The starting design was an 84-residue helical minibinder that sat with its first two helices against a patch of strands and loops on its target, a TonB-dependent receptor from Tenacibaculum.

Target sequence: MFKKTPFFFLMIFSVALSAQISLKGKVYDEYLDPLPNVSIKSLQSTAATTSTSAGDFTLIIARKLPCIIQVSATGHKKEVIQIKSLDQELNIVLKELK

Starting binder sequence: SEELIMEAFVLYHDAIAEEVGEITGNPDIGDEFALIFAKKFVEKHDELEEKYGGPASDDMLLDMLKWMAEYMKKLLELVEKALQ

Predicted starting complex, target first:
């Protein structure tokens, strides 16, 4: 009985992992330069990440589509984006605050 | 209280998508109005964070809940009226 507990726990983890989606993309300013340290977070879960020095990001979300994400950086207007498919990587442009 | 605000956001977002989709007969329209709500929620959340001076308080939670309930009520009234 107790020897099956670790196997059952591994089965639960496998099911949870199969429910994940991976959002990949790149963040730019209005001049099409990559933006580093941009905050990307799900509004529907605790998932969050930041963009790299090259502006790239990967956000892993344990929810099905469609997903809502918030993209924000100091000195820029926040963007709220609905993701309906994973067919293409995201290209996000942030506008400077006036 | 921030956890509760975000849990309420998810409930209202999903309810707007479902109810508007049913009323209009078009799930894409439901998703569109849910996105509009999400954008307004972020703006309202920022406004109330400034008003209450930082981390989500019980007063901010109450104001956010009232705002979300009123928003959905007004939205569904407008959508139903538009289809008459």
């Amino acid at each position: 009985m107790f020897k099956k507990t670790p196997f059952f726990f591994l089965m639960i983890f496998s099911v949870a992992l199969s429910a994940q989606i991976s959002l990949k993309g790149k963040v730019y300013d209005e001049y099409l330069d990559p933006l580093p340290n941009v905050s990307i977070k799900s509004l529907q879960s605790t998932a969050a990440t930041t963009s790299t020095s090259a502006g790239d990001f990967t956000l892993i979300i344990a929810r099905k589509l469609p997903c809502i994400i918030q993209v924000s950086a100091t000195g820029h207007k926040k963007e709220v984006i609905q993701i309906k498919s994973l067919d293409q990587e995201l290209n996000i442009v942030l506008k400077e605050l006036k | 209280s921030e956890e509760l605000i975000m849990e309420a956001f998810v409930l209202y977002h999903d309810a707007i998508a479902e109810e508007v989709g049913e009323i209009t007969g078009n799930p894409d329209i439901g998703d569109e109005f849910a996105l509009i709500f999400a954008k307004k929620f972020v703006e309202k959340h920022d406004e109330l964070e400034e008003k209450y001076g930082g981390p989500a308080s019980d007063d901010m939670l109450l104001d956010m809940l009232k705002w979300m309930a009123e928003y959905m009520k007004k939205l569904l009234e407008l959508v139903e009226k538009a289809l008459q």

On binder helix 1, M6 and F9 rested against target L43, V10 against Q44 and H13 against I68, while D14 formed a salt bridge with R63. On helix 2, D31 made a backbone hydrogen bond to target Q82, L35 lay against Q82, K39 and V42 covered V80, and D46 paired with K78. Every structure and outcome here reflects a computed prediction, and none was measured at the bench.

The first candidate changed the binder's D to I at position 14, D to L at 31, L to V at 35 and D to I at 46, replacing residues that met target R63, Q82 and K78. Introduced together, these mutations were a large setback for predicted binding. The candidate could not be placed reliably on the target. Removing the aspartates that paired with R63 and K78 was a plausible cause.

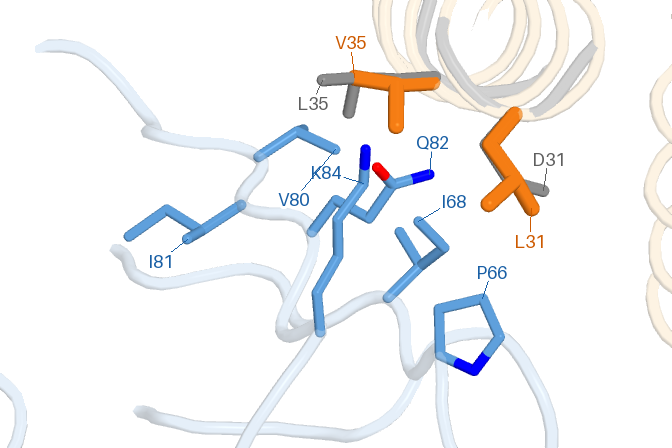
Binder L to V at 35 and D to L at 31, laid onto the earlier pose, with old side chains gray, new ones orange, and target residues including P66, I68 and Q82 blue. The close-ups each come from a single predicted structure, whose polar contacts are dashed; some don't hold up in repeat predictions, and the text doesn't count them.

The next candidate combined F to L at position 9, which touched target L43, with D to N at 46, the partner of target K78. Assessed against the target, it showed a large loss in predicted affinity. No dependable pose emerged. Leucine offers less surface than phenylalanine and asparagine lacks aspartate's charge, so either mutation could have been responsible.

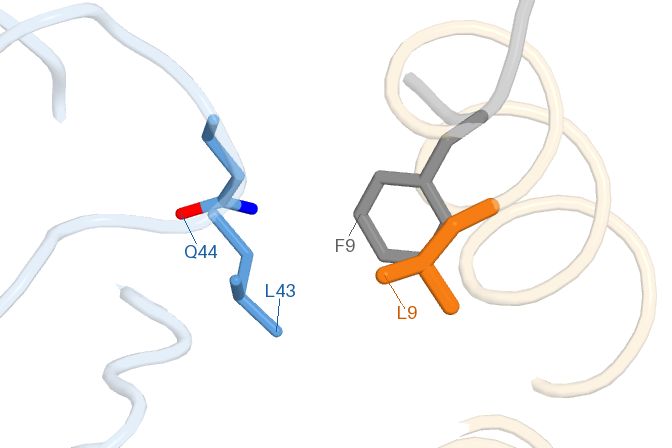
Binder F to L at position 9, beside target L43 and Q44.

K to I at position 39 and D to T at 46 altered residues facing target V80 and K78. With both applied, contact with the target was expected to weaken greatly. The binding geometry was again uncertain. Each candidate so far had removed the charge at 46, which suggested that it mattered, though it was never changed alone.

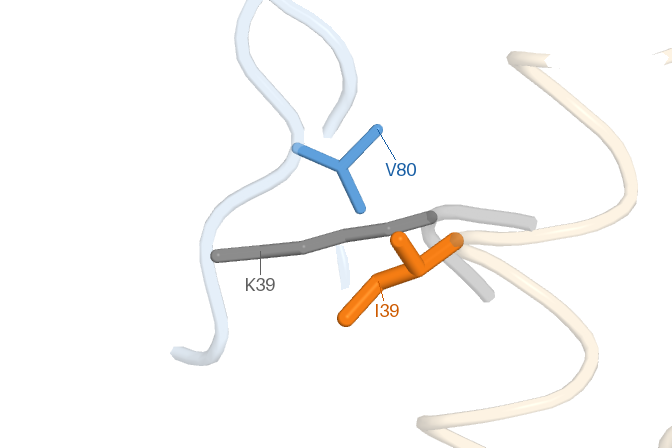
Binder K to I at position 39, beside target V80.

Another candidate carried D to I at position 31, L to F at 35, A to F at 38 and K to R at 39. Binder D31 and L35 had met target Q82, A38 had grazed I68 and V80, and K39 had lain on V80. The prediction for this set was strongly affinity-reducing. There was no trustworthy pose to inspect, but so much added bulk may have crowded helix 2 off the strands.

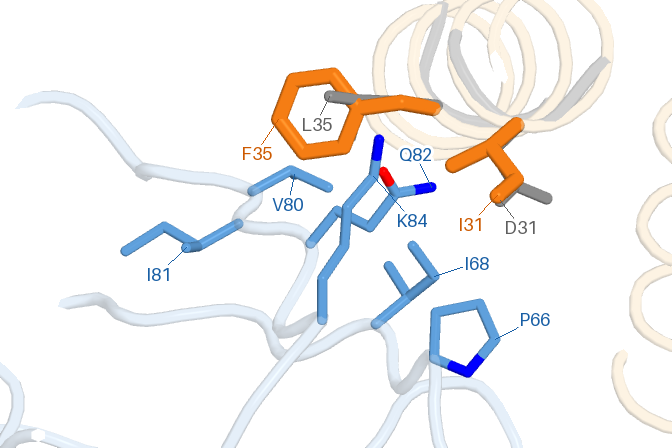
Binder L to F at 35 and D to I at 31, laid onto the earlier pose near target P66, I68, V80 and Q82.

D to W at position 14 came with D to V at 31, A to D at 38 and K to I at 39, at sites next to target R63, Q82, I68 and V80. Set against the starting design, this variant was predicted to be a far weaker binder. Its placement was unresolved. Possible costs were the lost pairing with R63 and a new carboxylate beside the target's hydrophobic I68 and V80.

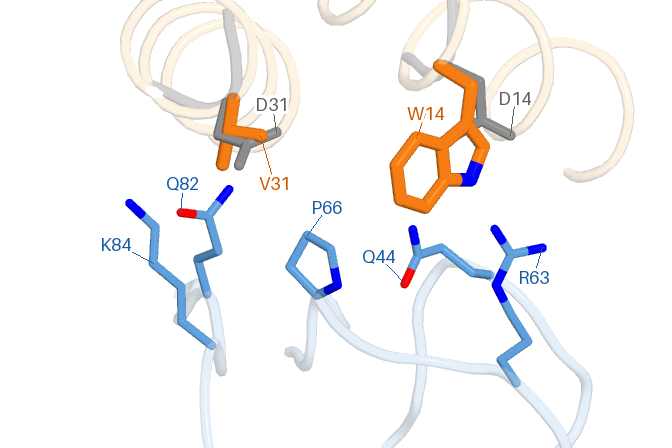
Binder D to W at 14 and D to V at 31, laid onto the earlier pose near target R63, P66 and Q82.

Still on the starting design, E to D at position 32 was paired with L to F at 35. Binder E32 had no consistent partner, and L35 touched target Q82. Following these mutations, the binder was predicted to bind more strongly, and it became the current lead. D32 formed a salt bridge with target K84, F35 spread across target I68, V80, I81 and Q82, and binder D31 settled against target P66. The broad ring probably covered the strands better than leucine, while the shorter acid may have positioned its charge better. Their separate contributions were not established.

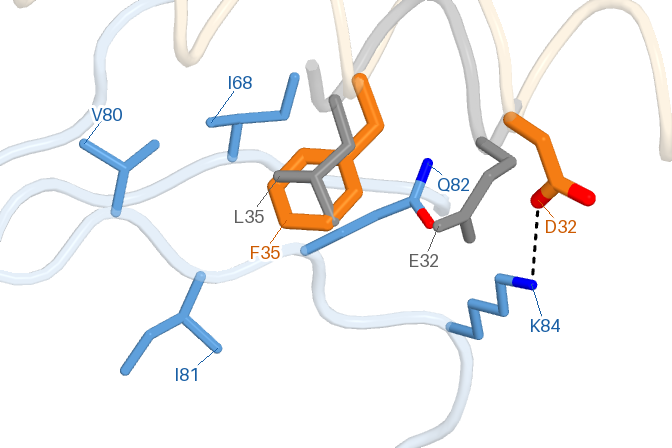
Binder L to F at 35 and E to D at 32, with target I68, V80, I81, Q82 and K84.

On that lead, M to H at position 6 replaced a side chain resting on target L43. This mutation was a setback for modelled binding. H6 only brushed target L43 and S45, although binder V42 gained contact with L43. A rigid, polar ring probably suited the exposed leucine less well than flexible methionine did.

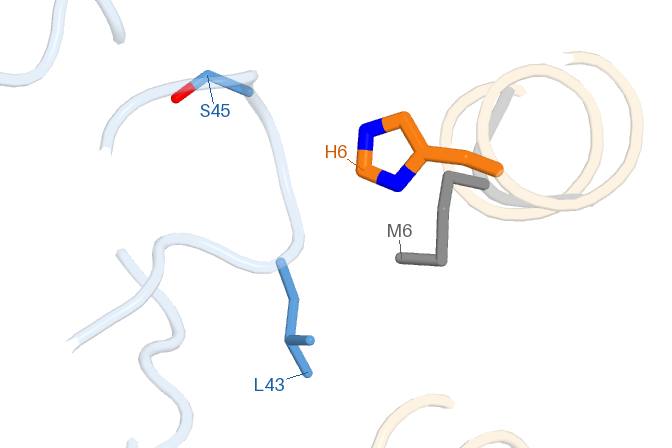
Binder M to H at position 6, beside target L43 and S45.

D to E at position 14 and F to M at 35 changed the partner of target R63 and the ring lying across the strands. Evaluated against the target, the candidate showed a large loss in computed affinity. E14 kept the charge but lost the salt bridge, suggesting that side-chain length mattered, and M35 no longer reached target I81. Binder D31 and D32 also let go of target P66, Q82 and K84. New contacts from binder M6, F9 and V42 evidently did not compensate.

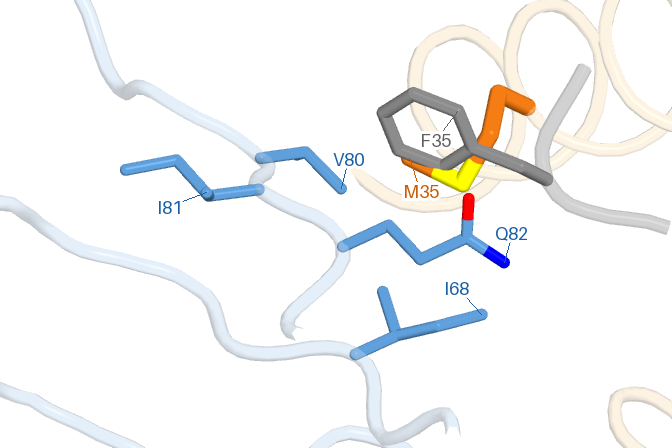
Binder F to M at position 35, with target I68, V80, I81 and Q82.

F to L at position 35 restored the original residue over the strands, alongside W to F at 67, a helix 3 site with no regular target contact. When these were applied, binding was expected to weaken sharply. L35 touched target V80 and Q82 but missed I68 and I81. Binder D31 left target P66, and binder D28 replaced D32 as the partner of target K84. The ring may therefore have helped seat its neighbors, though an effect of position 67 on the fold remained possible.

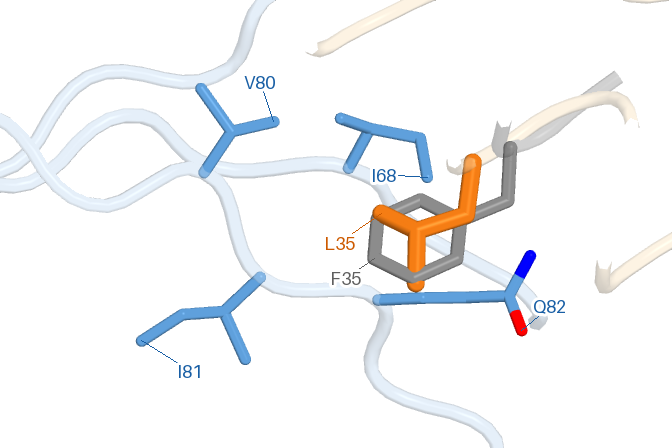
Binder F to L at position 35, with target I68, V80, I81 and Q82.

D to T at position 32 and K to E at 39 altered the residues meeting target K84 and V80, respectively. The pair was predicted to be affinity-reducing. T32 merely grazed K84, while E39 still lay on V80. The lost salt bridge was the visible explanation, but reversing the charge at 39 could also have contributed.

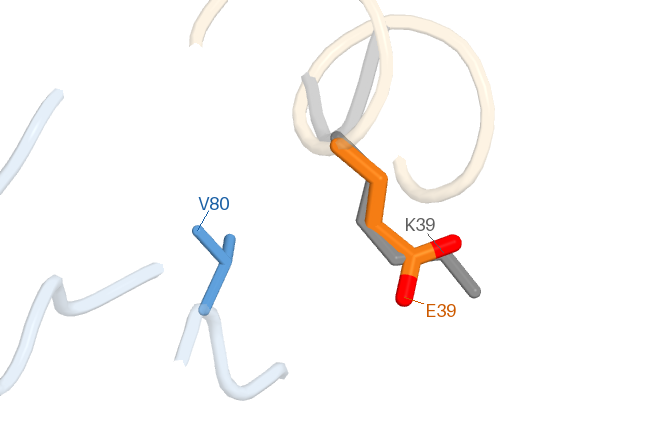
Binder K to E at position 39, beside target V80.

H to N at position 13 changed a residue that leaned on target I68. Compared with the current lead, this variant was a stronger binder in the prediction, and the mutation was carried forward. N13 made a hydrogen bond to target Q44 in place of the I68 contact. A small amide able to donate and accept hydrogen bonds seemed a better match for this polar loop residue.

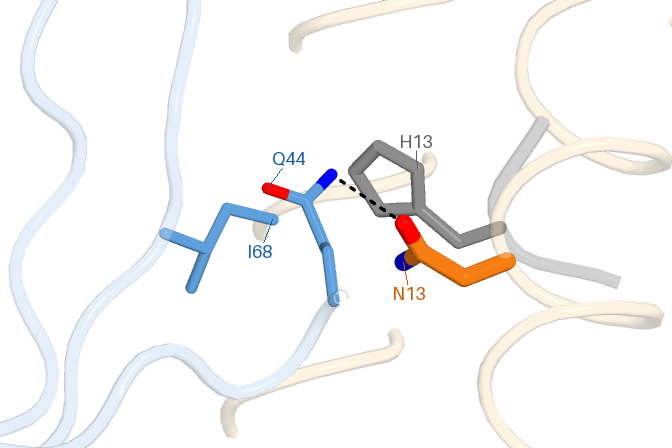
Binder H to N at position 13, with target Q44 and I68.

E to A at position 7, which had no lasting target contact, accompanied D to N at 31, which in this lead rested on target P66. After these mutations, the binder was predicted to bind about as strongly as before, and neither was kept. N31 stayed against P66 and showed the backbone hydrogen bond to target Q82 seen earlier with aspartate. Neither interaction requires a charge, which probably explained the tolerance.

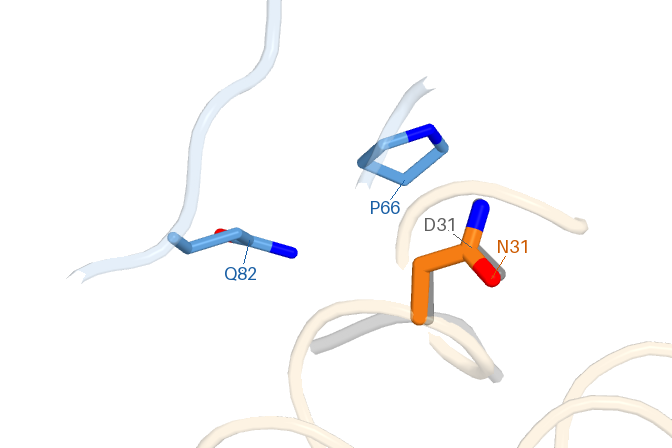
Binder D to N at position 31, with target P66 and Q82.

The next candidate carried V to T at position 10, V to T at 20, F to L at 35 and D to E at 63. Of the old binder residues, only V10, on target Q44, and F35, on the strands, held steady contacts. Introduced into the lead, the set was a major setback for predicted binding. No reliable pose was found. Loss of the ring was a likely contributor, given the earlier candidate that returned to leucine.

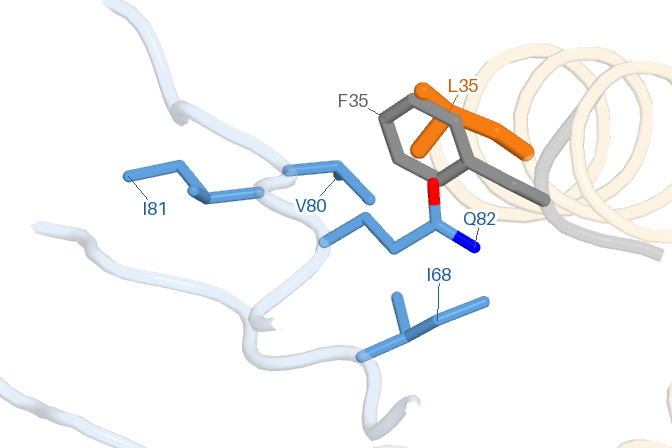
Binder F to L at position 35, with target I68, V80, I81 and Q82.

I to K at position 23, F to Y at 33, D to N at 58 and M to K at 72 all fell on binder residues without a consistent target partner. Assessed against the target, this candidate showed a gain in predicted affinity and became the current lead. The new residues made no steady contacts either, so the interface did not explain the result. An indirect effect on the binder's fold or overall charge was conceivable.

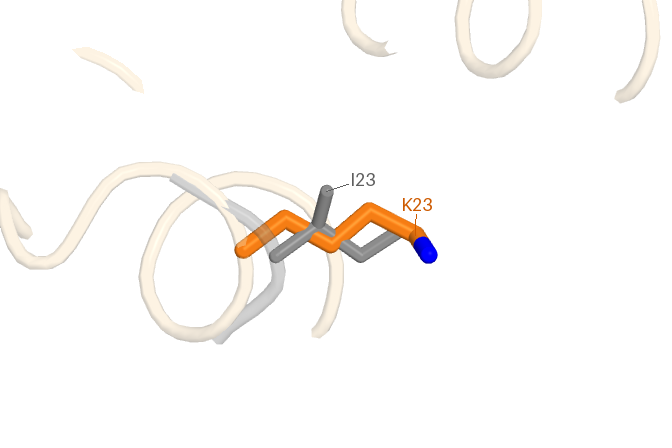
Binder I to K at position 23, with no target residue near enough to draw.

V to L at position 10 and F to M at 35 changed the residues on target Q44 and the strand surface. With both applied, the hold on the target was expected to weaken greatly. L10 still touched Q44, and M35 reached the same target residues as the ring, so the contacts gave no clear reason. Methionine may have fitted less snugly, or leucine may have been too large beside the loop.

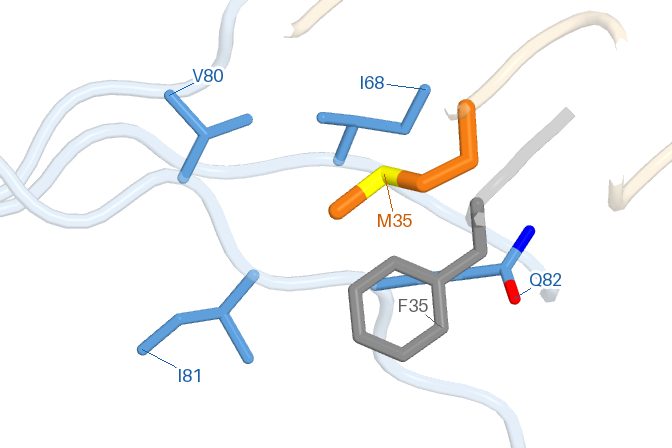
Binder F to M at position 35, with target I68, V80, I81 and Q82.

F to S at position 35 and K to I at 39 replaced the strand-covering ring and its neighbor on target V80. The computed effect was strongly affinity-reducing. S35 retained only target Q82, while I39 stayed on V80. Small, polar serine probably left bare the hydrophobic surface that phenylalanine had covered.

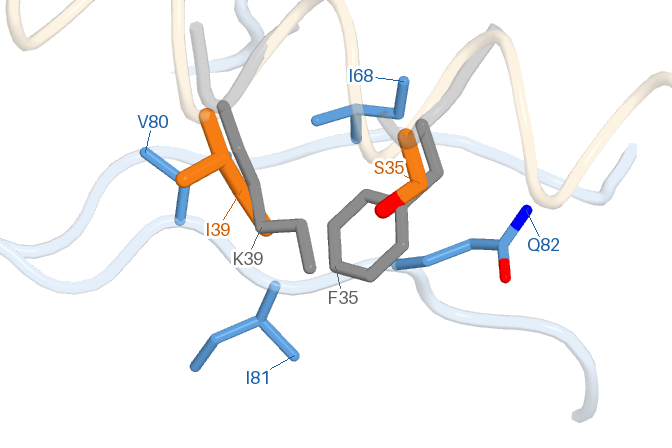
Binder F to S at 35 and K to I at 39, with target I68, V80, I81 and Q82.

V to Y at position 10, which touched target Q44, was combined with A to P at 34, which skimmed target I68. Set against the current lead, this variant was modelled as a much weaker binder. Yet Y10 reached target L43, Q44 and S45 and hydrogen-bonded to the S45 backbone, binder V42 gained target Q70, and P34 still skimmed I68. Proline lacks the backbone NH that a helix uses, so it may have disrupted helix 2, though the bulky tyrosine could also have been at fault.

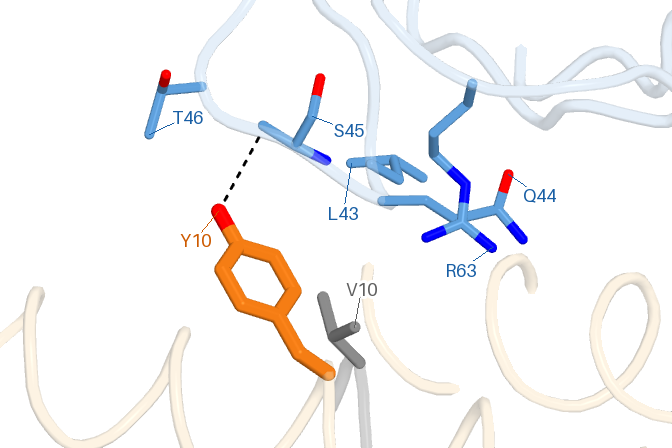
Binder V to Y at position 10, with target residues including L43, Q44 and S45.

D to R at position 31 and D to R at 32 reversed adjacent charges. Binder D31 had touched target P66 and made the backbone hydrogen bond to Q82, and D32 had paired with K84. Following these mutations, the binder was predicted to bind far more weakly. R31 kept only P66, and R32 had no stable partner. Repulsion from target K84 was a likely factor.

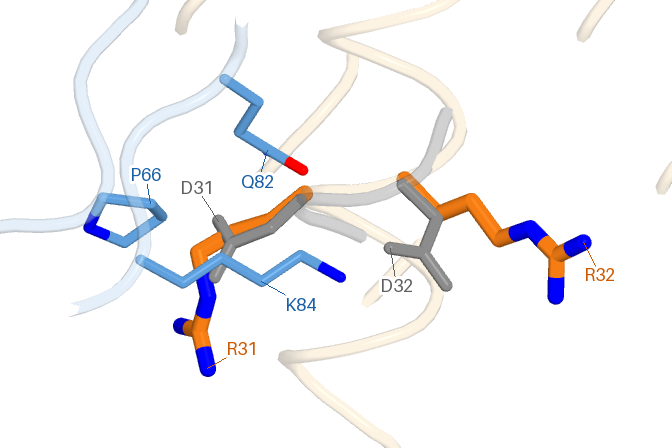
Binder D to R at positions 31 and 32, with target P66, Q82 and K84.

D to V at position 14, the partner of target R63, came with D to E at 28, which had no regular contact. Introduced into the lead, these mutations were a setback for computed binding. V14 made no lasting contact, while E28 formed a salt bridge with target K84. Another acid for a lysine already paired with binder D32 apparently did not make up for leaving R63.

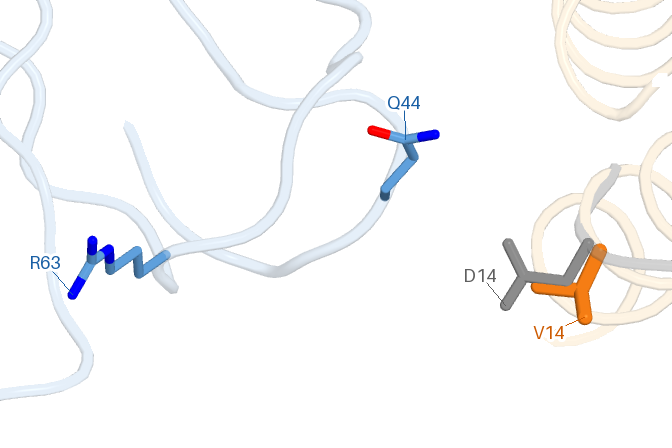
Binder D to V at position 14, with target Q44 and R63.

The best design overall carried H to N at position 13, I to K at 23, E to D at 32, F to Y at 33, L to F at 35, D to N at 58 and M to K at 72. Its predicted binding was far better than that of the start, and its interface was modelled with confidence.

Final binder sequence: SEELIMEAFVLYNDAIAEEVGEKTGNPDIGDDYAFIFAKKFVEKHDELEEKYGGPASNDMLLDMLKWMAEYKKKLLELVEKALQ

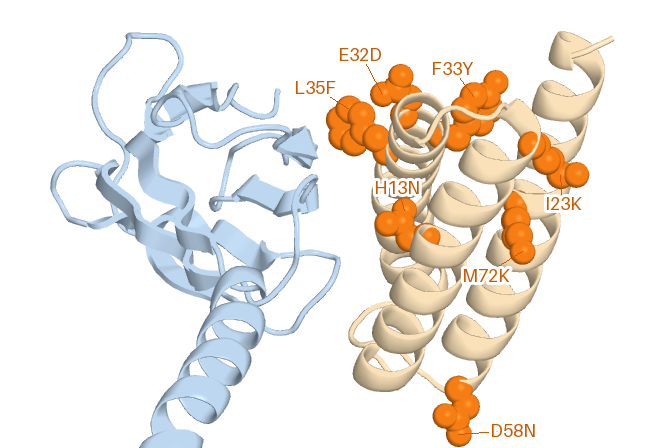
The whole final complex, with the target pale blue, the binder pale orange and side chains that differ from the start as orange spheres.

The predictions favored a hydrophobic center flanked by acids. At that center, binder F35 covered target I68, V80, I81 and Q82, supported by small A38 on I68, K39 on V80, and V42 on L43 and V80. On helix 1, aromatic F9 lay on target L43 and compact V10 on Q44. Methionine was preferred to histidine at binder position 6, and asparagine to histidine at 13, although neither was among the final model's main contacts. Around the center, binder D14, D32 and D46 paired with target R63, K84 and K78. Binder position 31 accepted aspartate or asparagine against target P66 and Q82.

The predictions disfavored candidates that replaced the ring at 35 with leucine, methionine or serine, gave up a salt-bridging aspartate, put arginines near target K84 or placed proline within helix 2. Those mutations all came with others, so their individual costs remained inferences. Added contacts alone did not ensure better predicted binding when the central ring, the charge pairs or the helix carrying them was altered.